# Substitutions in an antibody Fv directed at a Xanthomonas tail terminator

The site on the Xanthomonas tail terminator posed a mixed chemical problem. Its strands exposed nonpolar side chains interspersed with threonines and a lysine, while the flanking loops carried acidic residues. A binder had to cover a greasy surface while accommodating the polar groups in and around it. All structures and outcomes described here were computed, and none was measured in a laboratory.

Target sequence: MASPRARLRAAMGECLGRIRRVDGFATDAGQAFTLEPGQVDADESAVLTVLITKQQRATQPALVRTHRLTTAAVVIKVPSPPGAEQSELDDAISDVETAFTGQQSRFPQGIEFPQYVSMEPVPPEPGSGWVGAVVTYQSHIPIQ

Starting Fv: VH: QITLKESGPTLVKPTQTLTLTCTVSGFVLKFNGVHWIRQPPGKALEWLGVILFADIKYYNAAFMSRLTITKDNSKNQVVLTMNNMDPVDTATYYCARNPFGETRLDYWGQGTLVTVSS VL: DIQMTQSPSSLSASVGDRVTITCKASQDINKKLAWYQQKPGKAPKLLIYDASKRFTGVPDRFSGSGYGTDFTFTISSLQPEDIATYFCQQDYRYPYTFGQGTKLEIK

Here is the predicted structure of the unmutated complex.
């Protein structure tokens, strides 16, 4: 049985995999979604993934014994041509935020639908040819 | 220009705790990984652990019980703490960076030799 | 843990020679293999990553190849400044692991 962390990441990945131009999104970033980002050649392809960055005591007393407040980061790294870097990043970030809209039913019983926390652009190194951002969500997920 | 520099004591007595600081410049520590690696004299390099963005940490199981890696993004510092030092821990200690979204160790500090003896 | 077996352990060659060093992983690491140069008393320097990609500023005479478990590092025409120890490292999964090194000397 997959762990609650793995089930959260997979459900978020199903949402992110929806990011396709043919489905009305601005980008095709969903094609690059992977649960295992270490297997991808980041120099030659986009990276879109979800990583668990923190687990904490649940914020509601009723959940403290059964759930953990879990912080998940959607990591975006896409190749971009010079001069279009900000536009490509803006589109990818908006697509990530839109990808969860209306998707509550994709999340397993007991896993809270992820709540947006923040977005932070990642400064690329000069001449790198990519743009990146981290979009952070939180969810209460079961201990078991 | 990307740089990493290790600093801390060069001599530690057995059972004492080692604390090393890696000071970085030329990249945004918040989004990059910093690894600790050591090299005992005349021996192969040994990977100790890493701290990634959002304080995600991984430790080599061989050292996990006595190793802590922390960071302060505002000070551009990563700190290695290693408890219960033994003469076999004598080595040159390095910090090294992996770029955001990458796994390679592209830039290394100069290293600092730590000797553990009575 | 993934063990990295490197050969030869030492090598003596003349300026202008082609030098080849091999590295074998104990399990499939795809292309996640790096080669470093380390001169005495100095930190390692990255030469090759992802088996075959030269890092920034690395001369054309350094190259690498391989996939899966068997990897090769080549210096096409040895220069005097290439005296160093060379070693491989996998970055496929934690813990990262290193070869024992090849000490390269000029005849």
């Amino acid at each position: 049985m997959a762990s609650p962390r793995a089930r959260l990441r997979a459900a978020m990945g199903e949402c992110l995999g929806r990011i396709r131009r043919v489905d009305g999104f601005a980008t095709d970033a969903g094609q690059a979604f992977t649960l295992e980002p270490g297997q991808v050649d980041a120099d030659e392809s986009a990276v879109l993934t979800v990583l668990i960055t923190k687990q904490q005591r649940a914020t509601q007393p009723a959940l403290v014994r059964t759930h953990r407040l879990t912080t998940a980061a959607v990591v975006i790294k896409v190749p971009s041509p010079p001069g279009a870097e900000q536009s490509e990043l803006d589109d990818a970030i908006s697509d990530v935020e839109t990808a969860f809209t209306g998707q509550q039913s994709r999340f397993p019983q007991g896993i809270e639908f992820p709540q947006y926390v923040s977005m932070e652009p990642v400064p690329p190194e000069p001449g790198s040819g990519w743009v990146g951002a981290v979009v952070t969500y939180q969810s209460h997920i079961p201990i078991q | 220009q990307i740089t990493l520099k290790e600093s801390g004591p060069t001599l530690v007595k057995p059972t004492q705790t080692l604390t090393l600081t890696c000071t970085v410049s030329g990249f945004v520590l918040k989004f990059n990984g910093v690894h600790w690696i050591r090299q005992p004299p005349g021996k192969a390099l040994e990977w100790l652990g890493v701290i990634l963005f959002a304080d995600i940490k991984y430790y080599n199981a061989a050292f996990m019980s006595r190793l802590t890696i922390t960071k302060d993004n505002s000070k551009n510092q990563v700190v290695l703490t290693m408890n219960n030092m033994d003469p076999v821990d004598t080595a040159t200690y390095y910090c090294a960076r992996n770029p955001f979204g990458e796994t390679r160790l592209d830039y290394w500090g100069q290293g600092t030799l730590v000797t553990v003896s009575s | 843990d993934i063990q990295m077996t490197q050969s030869p352990s030492s090598l003596s060659a003349s300026v202008g020679d082609r030098v080849t060093i091999t590295c074998k992983a104990s399990q499939d690491i795809n292309k996640k293999l790096a080669w470093y140069q380390q001169k005495p008393g100095k930190a390692p320097k990255l030469l090759i990553y992802d088996a075959s990609k030269r890092f920034t500023g690395v001369p054309d005479r350094f190259s690498g190849s391989g996939y899966g478990t068997d990897f090769t590092f080549t210096i096409s025409s040895l220069q005097p400044e290439d005296i160093a120890t060379y070693f491989c490292q996998q970055d496929y999964r934690y813990p990262y692991t290193f070869g024992q090194g090849t000490k390269l000397e000029i005849k």

HC and LC denote the binder's heavy and light chains, each numbered sequentially. Every mutant was made from, and compared with, the working design, meaning the best up to that point.

## 1. HC A54→Q

For the binder in complex with the target, HC A54→Q was predicted to be an affinity-enhancing change. The alanine, in CDR-H2, had rested against target T53. Glutamine kept that contact and formed hydrogen bonds to target T53 and T136. Reaching these threonines with an amide probably outweighed the loss of a backbone hydrogen bond from HC F100 to target K77. The substitution was carried forward.

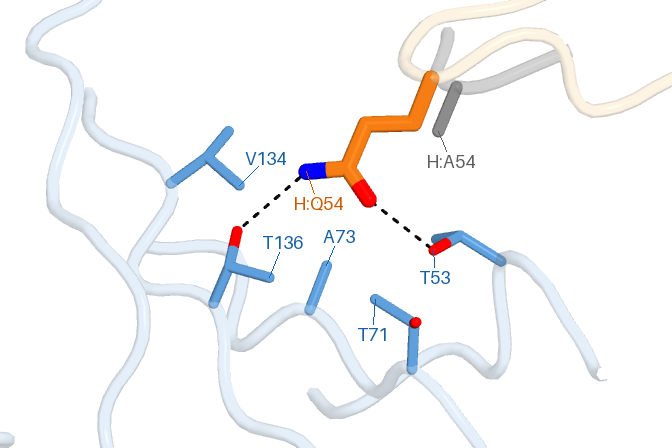
HC A54→Q near target T53 and T136, with the old side chain in gray, the new one in orange and target residues in blue. Throughout, dashed lines are the polar contacts of just the one model drawn; the text follows the consensus of the predictions, so the two can differ.

## 2. HC V28→E + HC G101→K

In the HC V28→E + HC G101→K mutant, the modelled interaction was weakened. In CDR-H1, glutamate gave up most of the valine's contact with target P123. In CDR-H3, where glycine had only grazed the target, lysine lay against target V75 and K77 and made a backbone hydrogen bond to the latter. HC F53 and HC Q54 both lost contacts. Poorer packing or the two adjacent lysines could have been responsible, and neither substitution was kept.

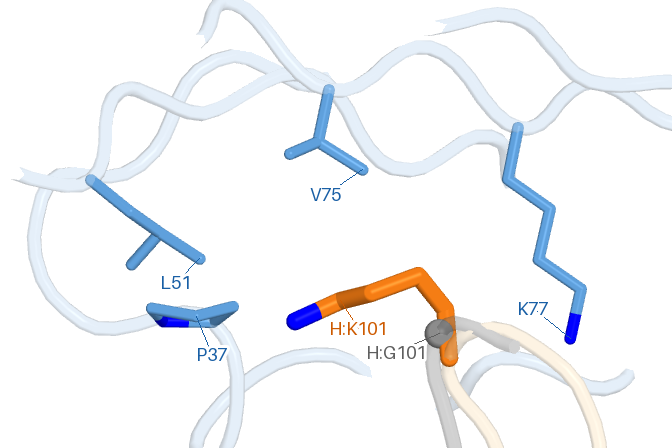
HC G101→K with target P37, L51, V75 and K77.

## 3. HC F31→Q + LC K53→N

The main finding for HC F31→Q + LC K53→N was that it greatly weakened the predicted interaction. HC F31, in CDR-H1, had covered target E120, V122, P123 and V134, while LC K53, in CDR-L2, had formed salt bridges with target D41 and D43. The mutant could not be placed reliably on the target, and the costs of removing the ring and the charge could not be separated. It was discarded.

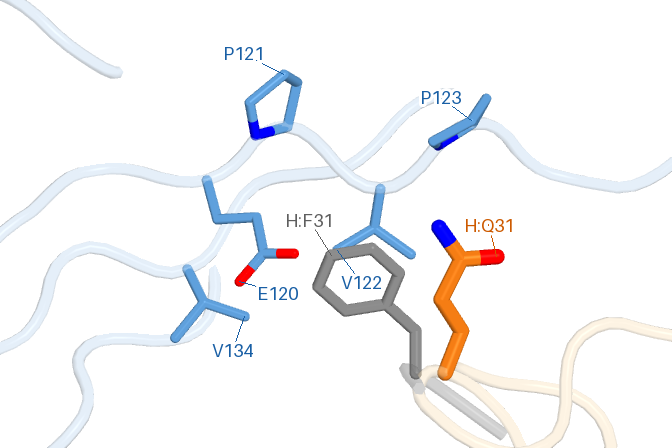
HC F31→Q with target E120, V122, P123 and V134.

## 4. HC R97→K + HC F100→G

HC R97→K + HC F100→G, both in CDR-H3, was computed to be a strongly affinity-reducing change. The arginine had paired with target E125, whereas lysine found no stable partner. The phenylalanine had occupied a nonpolar patch formed by target V75, V122, W130 and V134. The mutant docked differently, leaving the glycine loosely near target G110 and its neighbours. This suggested that the ring, the salt bridge or both had held the orientation. The working design was unchanged.

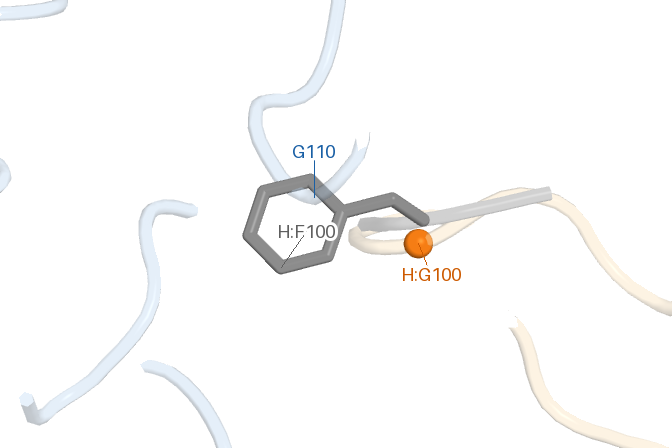
HC F100→G near target G110, with the old binder superimposed on the new pose.

## 5. HC I56→L + HC F100→Y

With HC I56→L + HC F100→Y, the predicted interaction was strengthened. In CDR-H2, leucine retained the isoleucine's contact with target T53 and also reached target L51. Tyrosine covered the same nonpolar patch as phenylalanine and hydrogen-bonded to the backbone of target I76 and A133, as its hydroxyl allowed. It also contacted target K77 and restored the backbone hydrogen bond there. Either substitution could have supplied the gain, and both entered the working design.

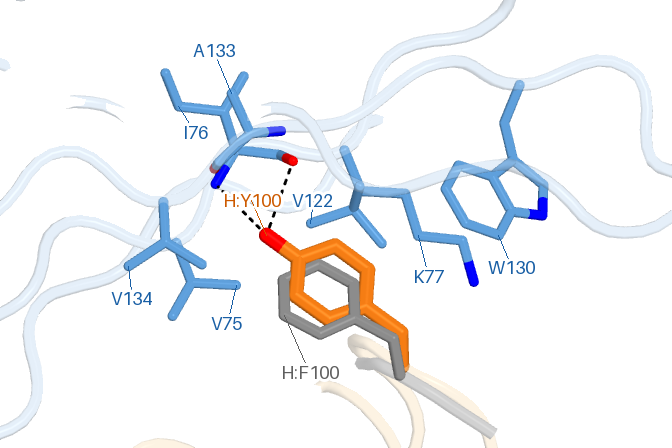
HC F100→Y among target V75, I76, K77, V122, W130, A133 and V134.

## 6. HC F31→L + HC N32→K

The notable effect of HC F31→L + HC N32→K was a severe weakening of the modelled interaction. Within CDR-H1, the phenylalanine had spanned target E120, V122, P123 and V134, and the asparagine had only brushed target E125. No dependable binding arrangement emerged for the mutant. Leucine may have been a poor replacement for the broad ring, or lysine may not have fitted despite the nearby acid. Both were dropped.

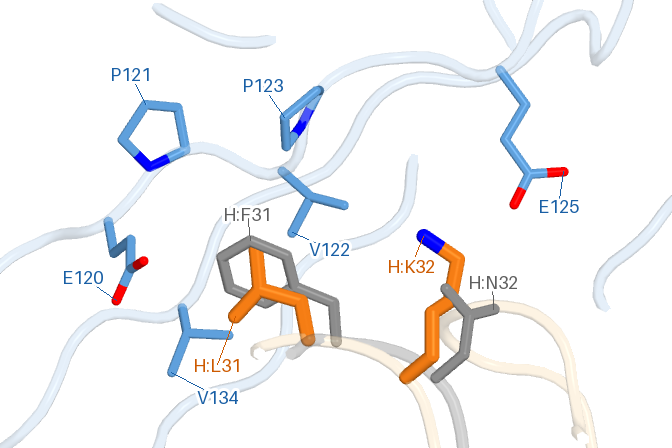
HC F31→L + HC N32→K with target E120, V122, P123, E125 and V134.

## 7. LC K53→M

LC K53→M was predicted to be an approximately affinity-neutral change. The lysine had lain against target D43 and formed a salt bridge with it, whereas methionine made only marginal contact. The bridge apparently contributed little, perhaps because pairing two charges also costs them some hydration. The working design retained lysine.

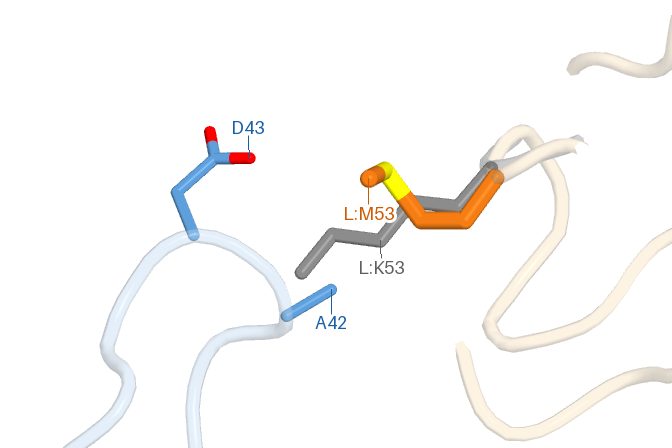
LC K53→M beside target A42 and D43.

## 8. LC K31→Y

In the LC K31→Y mutant, the computed interaction was strengthened. This CDR-L1 lysine had scarcely reached target D41 in the working design. Tyrosine lay along target G38, D41 and A42 and hydrogen-bonded to the backbone of target V40. Although the loop was acidic, a flat ring with a hydroxyl seemed to suit it better than a flexible positive side chain. The substitution was adopted.

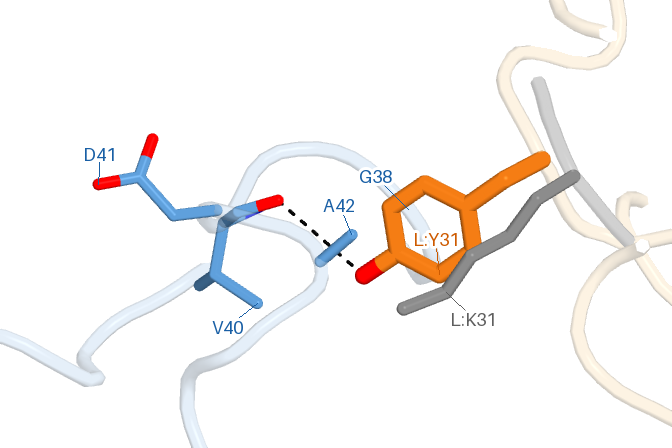
LC K31→Y with target G38, V40, D41 and A42.

## 9. HC R97→Y + HC G101→I

The central result for HC R97→Y + HC G101→I was a much weaker predicted interaction, with no reliable placement on the target. Tyrosine removed the charge that had paired with target E125. Isoleucine introduced a branched side chain where glycine had skimmed target V47, V75 and K77. Loss of the salt bridge and crowding of CDR-H3 were both plausible causes. The mutant was set aside.

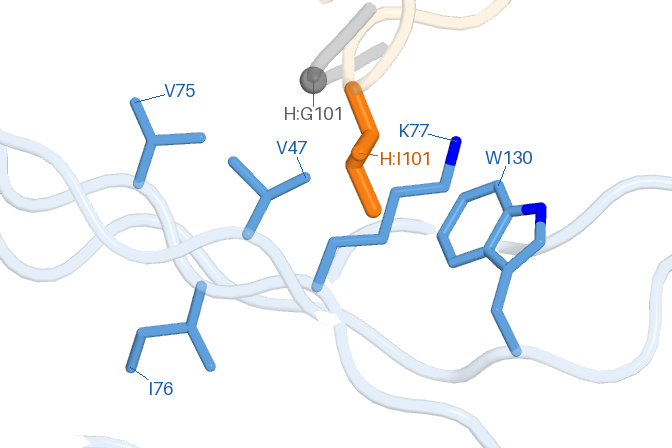
HC G101→I superimposed on the earlier design's pose, with target V47, V75, K77 and W130.

## 10. HC Y100→F + LC Y31→H

HC Y100→F + LC Y31→H was modelled as an affinity-reducing change. Phenylalanine still touched target V75, V122 and V134, but lost the tyrosine's hydrogen bonds and its contacts with target K77 and W130. The smaller histidine contacted only target D41 and lacked the bond to target V40. Both positions thus engaged less of the target, and the working design kept both tyrosines.

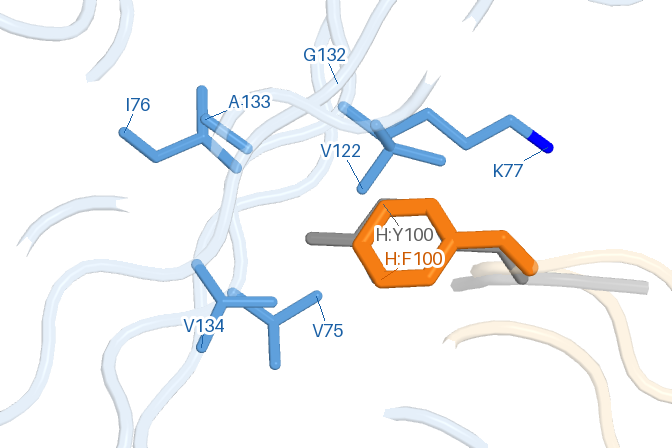
HC Y100→F with target V75, I76, K77, V122, A133 and V134.

## 11. HC G101→S + LC Y31→R

With HC G101→S + LC Y31→R, the predicted interaction was weakened. Unlike glycine, serine pressed against target K77 and hydrogen-bonded to it, but HC Y100 lost its own hold on that residue. Arginine touched target D41 without reproducing the tyrosine's wider coverage of the loop or its hydrogen bond. The serine's gains apparently did not offset these losses, and neither substitution was retained.

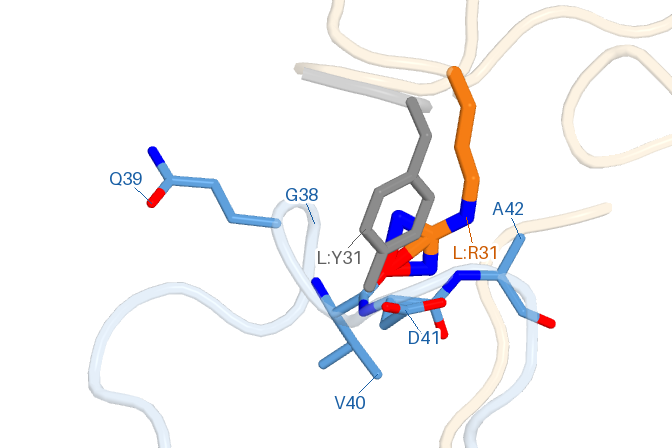
LC Y31→R beside the target loop from G38 to A42.

## 12. HC E102→Q

The key point about HC E102→Q was that it weakened the computed interaction. This CDR-H3 glutamate had formed a salt bridge with target K77, while glutamine instead hydrogen-bonded to target D43. HC R104 and LC Y49 also gained bonds to target D43, but HC Y100 lost its contacts with target K77, and LC D50 approached the like-charged target D41. The glutamate probably helped organize the interface around the target lysine, and it stayed in the working design.

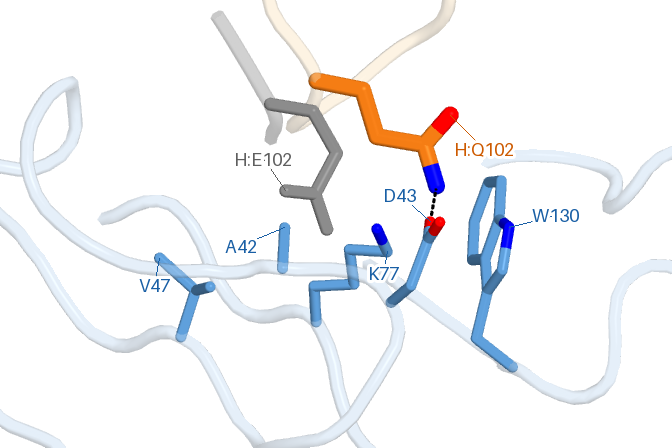
HC E102→Q with target A42, D43, V47, K77 and W130.

## 13. HC F53→V

HC F53→V was computed to be a roughly affinity-neutral change. The CDR-H2 phenylalanine had covered target L51, T53, A73, V75 and V134, a surface that valine hardly reached. New hydrogen bonds from LC K32 and LC Y92 to target G38 and Q39, respectively, may have compensated, or the ring may have contributed less than its contacts implied. The substitution was not carried forward.

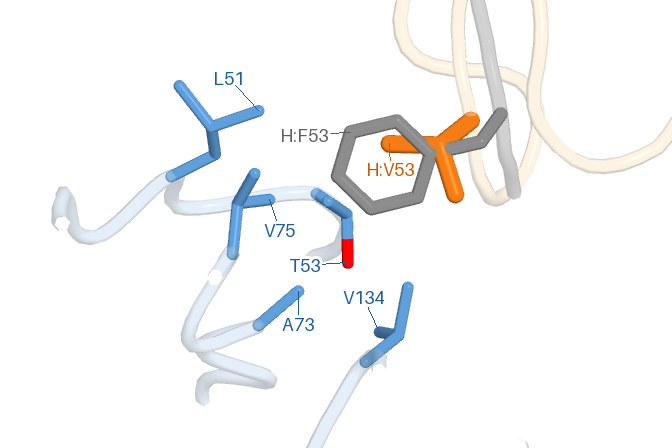
HC F53→V with target L51, T53, A73, V75 and V134.

## 14. HC Y100→F

In the single HC Y100→F mutant, the modelled interaction was weakened. Phenylalanine preserved most of the packing and the backbone hydrogen bond to target K77, but lost contact with target W130 and the bonds to target I76 and A133. The hydroxyl therefore appeared useful in this background, and tyrosine was retained.

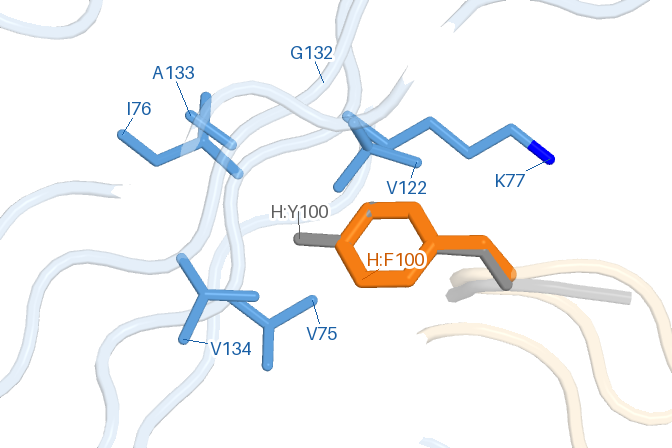
HC Y100→F near target I76, K77, G132 and A133.

## 15. HC F53→L + HC Y100→F

The main finding for HC F53→L + HC Y100→F was that it strengthened the predicted interaction. Leucine made only light contact with the strands that HC F53 had covered. HC F100 lacked the hydroxyl's bonds, yet kept all of the tyrosine's packing partners, including target W130, and added target G132. Its backbone hydrogen bond to target K77 persisted.

Because HC Y100→F alone had been unfavorable, a smaller residue at HC 53 may have let the ring settle differently, although the contacts did not fully explain the gain and leucine was never tested alone. Both substitutions were adopted.

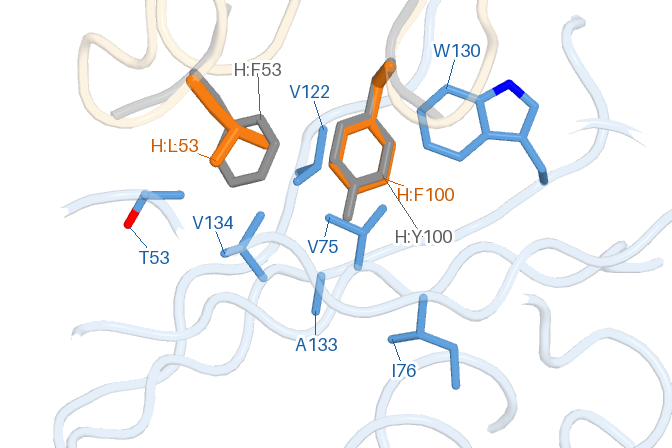
HC F53→L + HC Y100→F with target T53, V75, V122, W130 and V134.

## The resulting design and the preferences of the site

Mutant 15 was the best design overall and was predicted to bind far better than the starting Fv. It differed from the start by HC F53→L + HC A54→Q + HC I56→L + LC K31→Y, and its interface was modelled with confidence.

Final Fv: VH: QITLKESGPTLVKPTQTLTLTCTVSGFVLKFNGVHWIRQPPGKALEWLGVILLQDLKYYNAAFMSRLTITKDNSKNQVVLTMNNMDPVDTATYYCARNPFGETRLDYWGQGTLVTVSS VL: DIQMTQSPSSLSASVGDRVTITCKASQDINYKLAWYQQKPGKAPKLLIYDASKRFTGVPDRFSGSGYGTDFTFTISSLQPEDIATYFCQQDYRYPYTFGQGTKLEIK

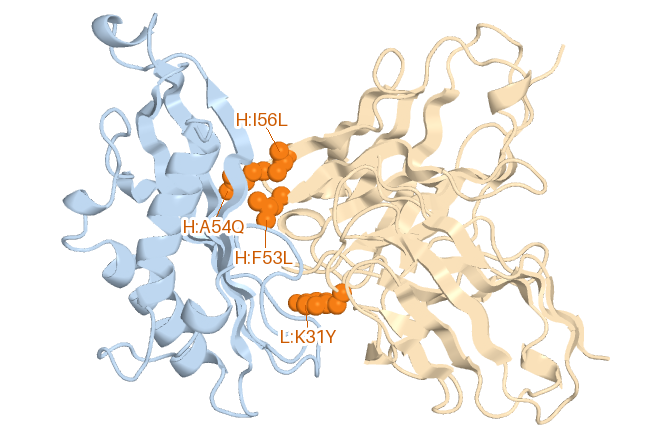
The final complex, with the target in pale blue, the binder in pale orange and side chains that differ from the start as orange spheres.

The predictions favored an interface carried by aromatic side chains: HC 100 on the patch around target V75, V122, W130 and V134, HC F31 beside target P123, and LC Y31 along the target loop from G38 to A42. At HC 100, tyrosine was preferred while HC 53 was phenylalanine, but the best combination was HC F100 with HC L53. Leucine at HC 56 covered target L51 and T53, though its contribution was not isolated.

Among polar residues, single substitutions supported an amide at HC 54 for target T53 and T136 and an acid at HC 102 for target K77. The charge at LC 53 appeared dispensable. On the less direct evidence of paired substitutions, the predictions also favored keeping HC R97 opposite target E125, and argued against removing the ring at HC 31 or HC 100, replacing LC Y31 with histidine or arginine, or adding a side chain at HC G101.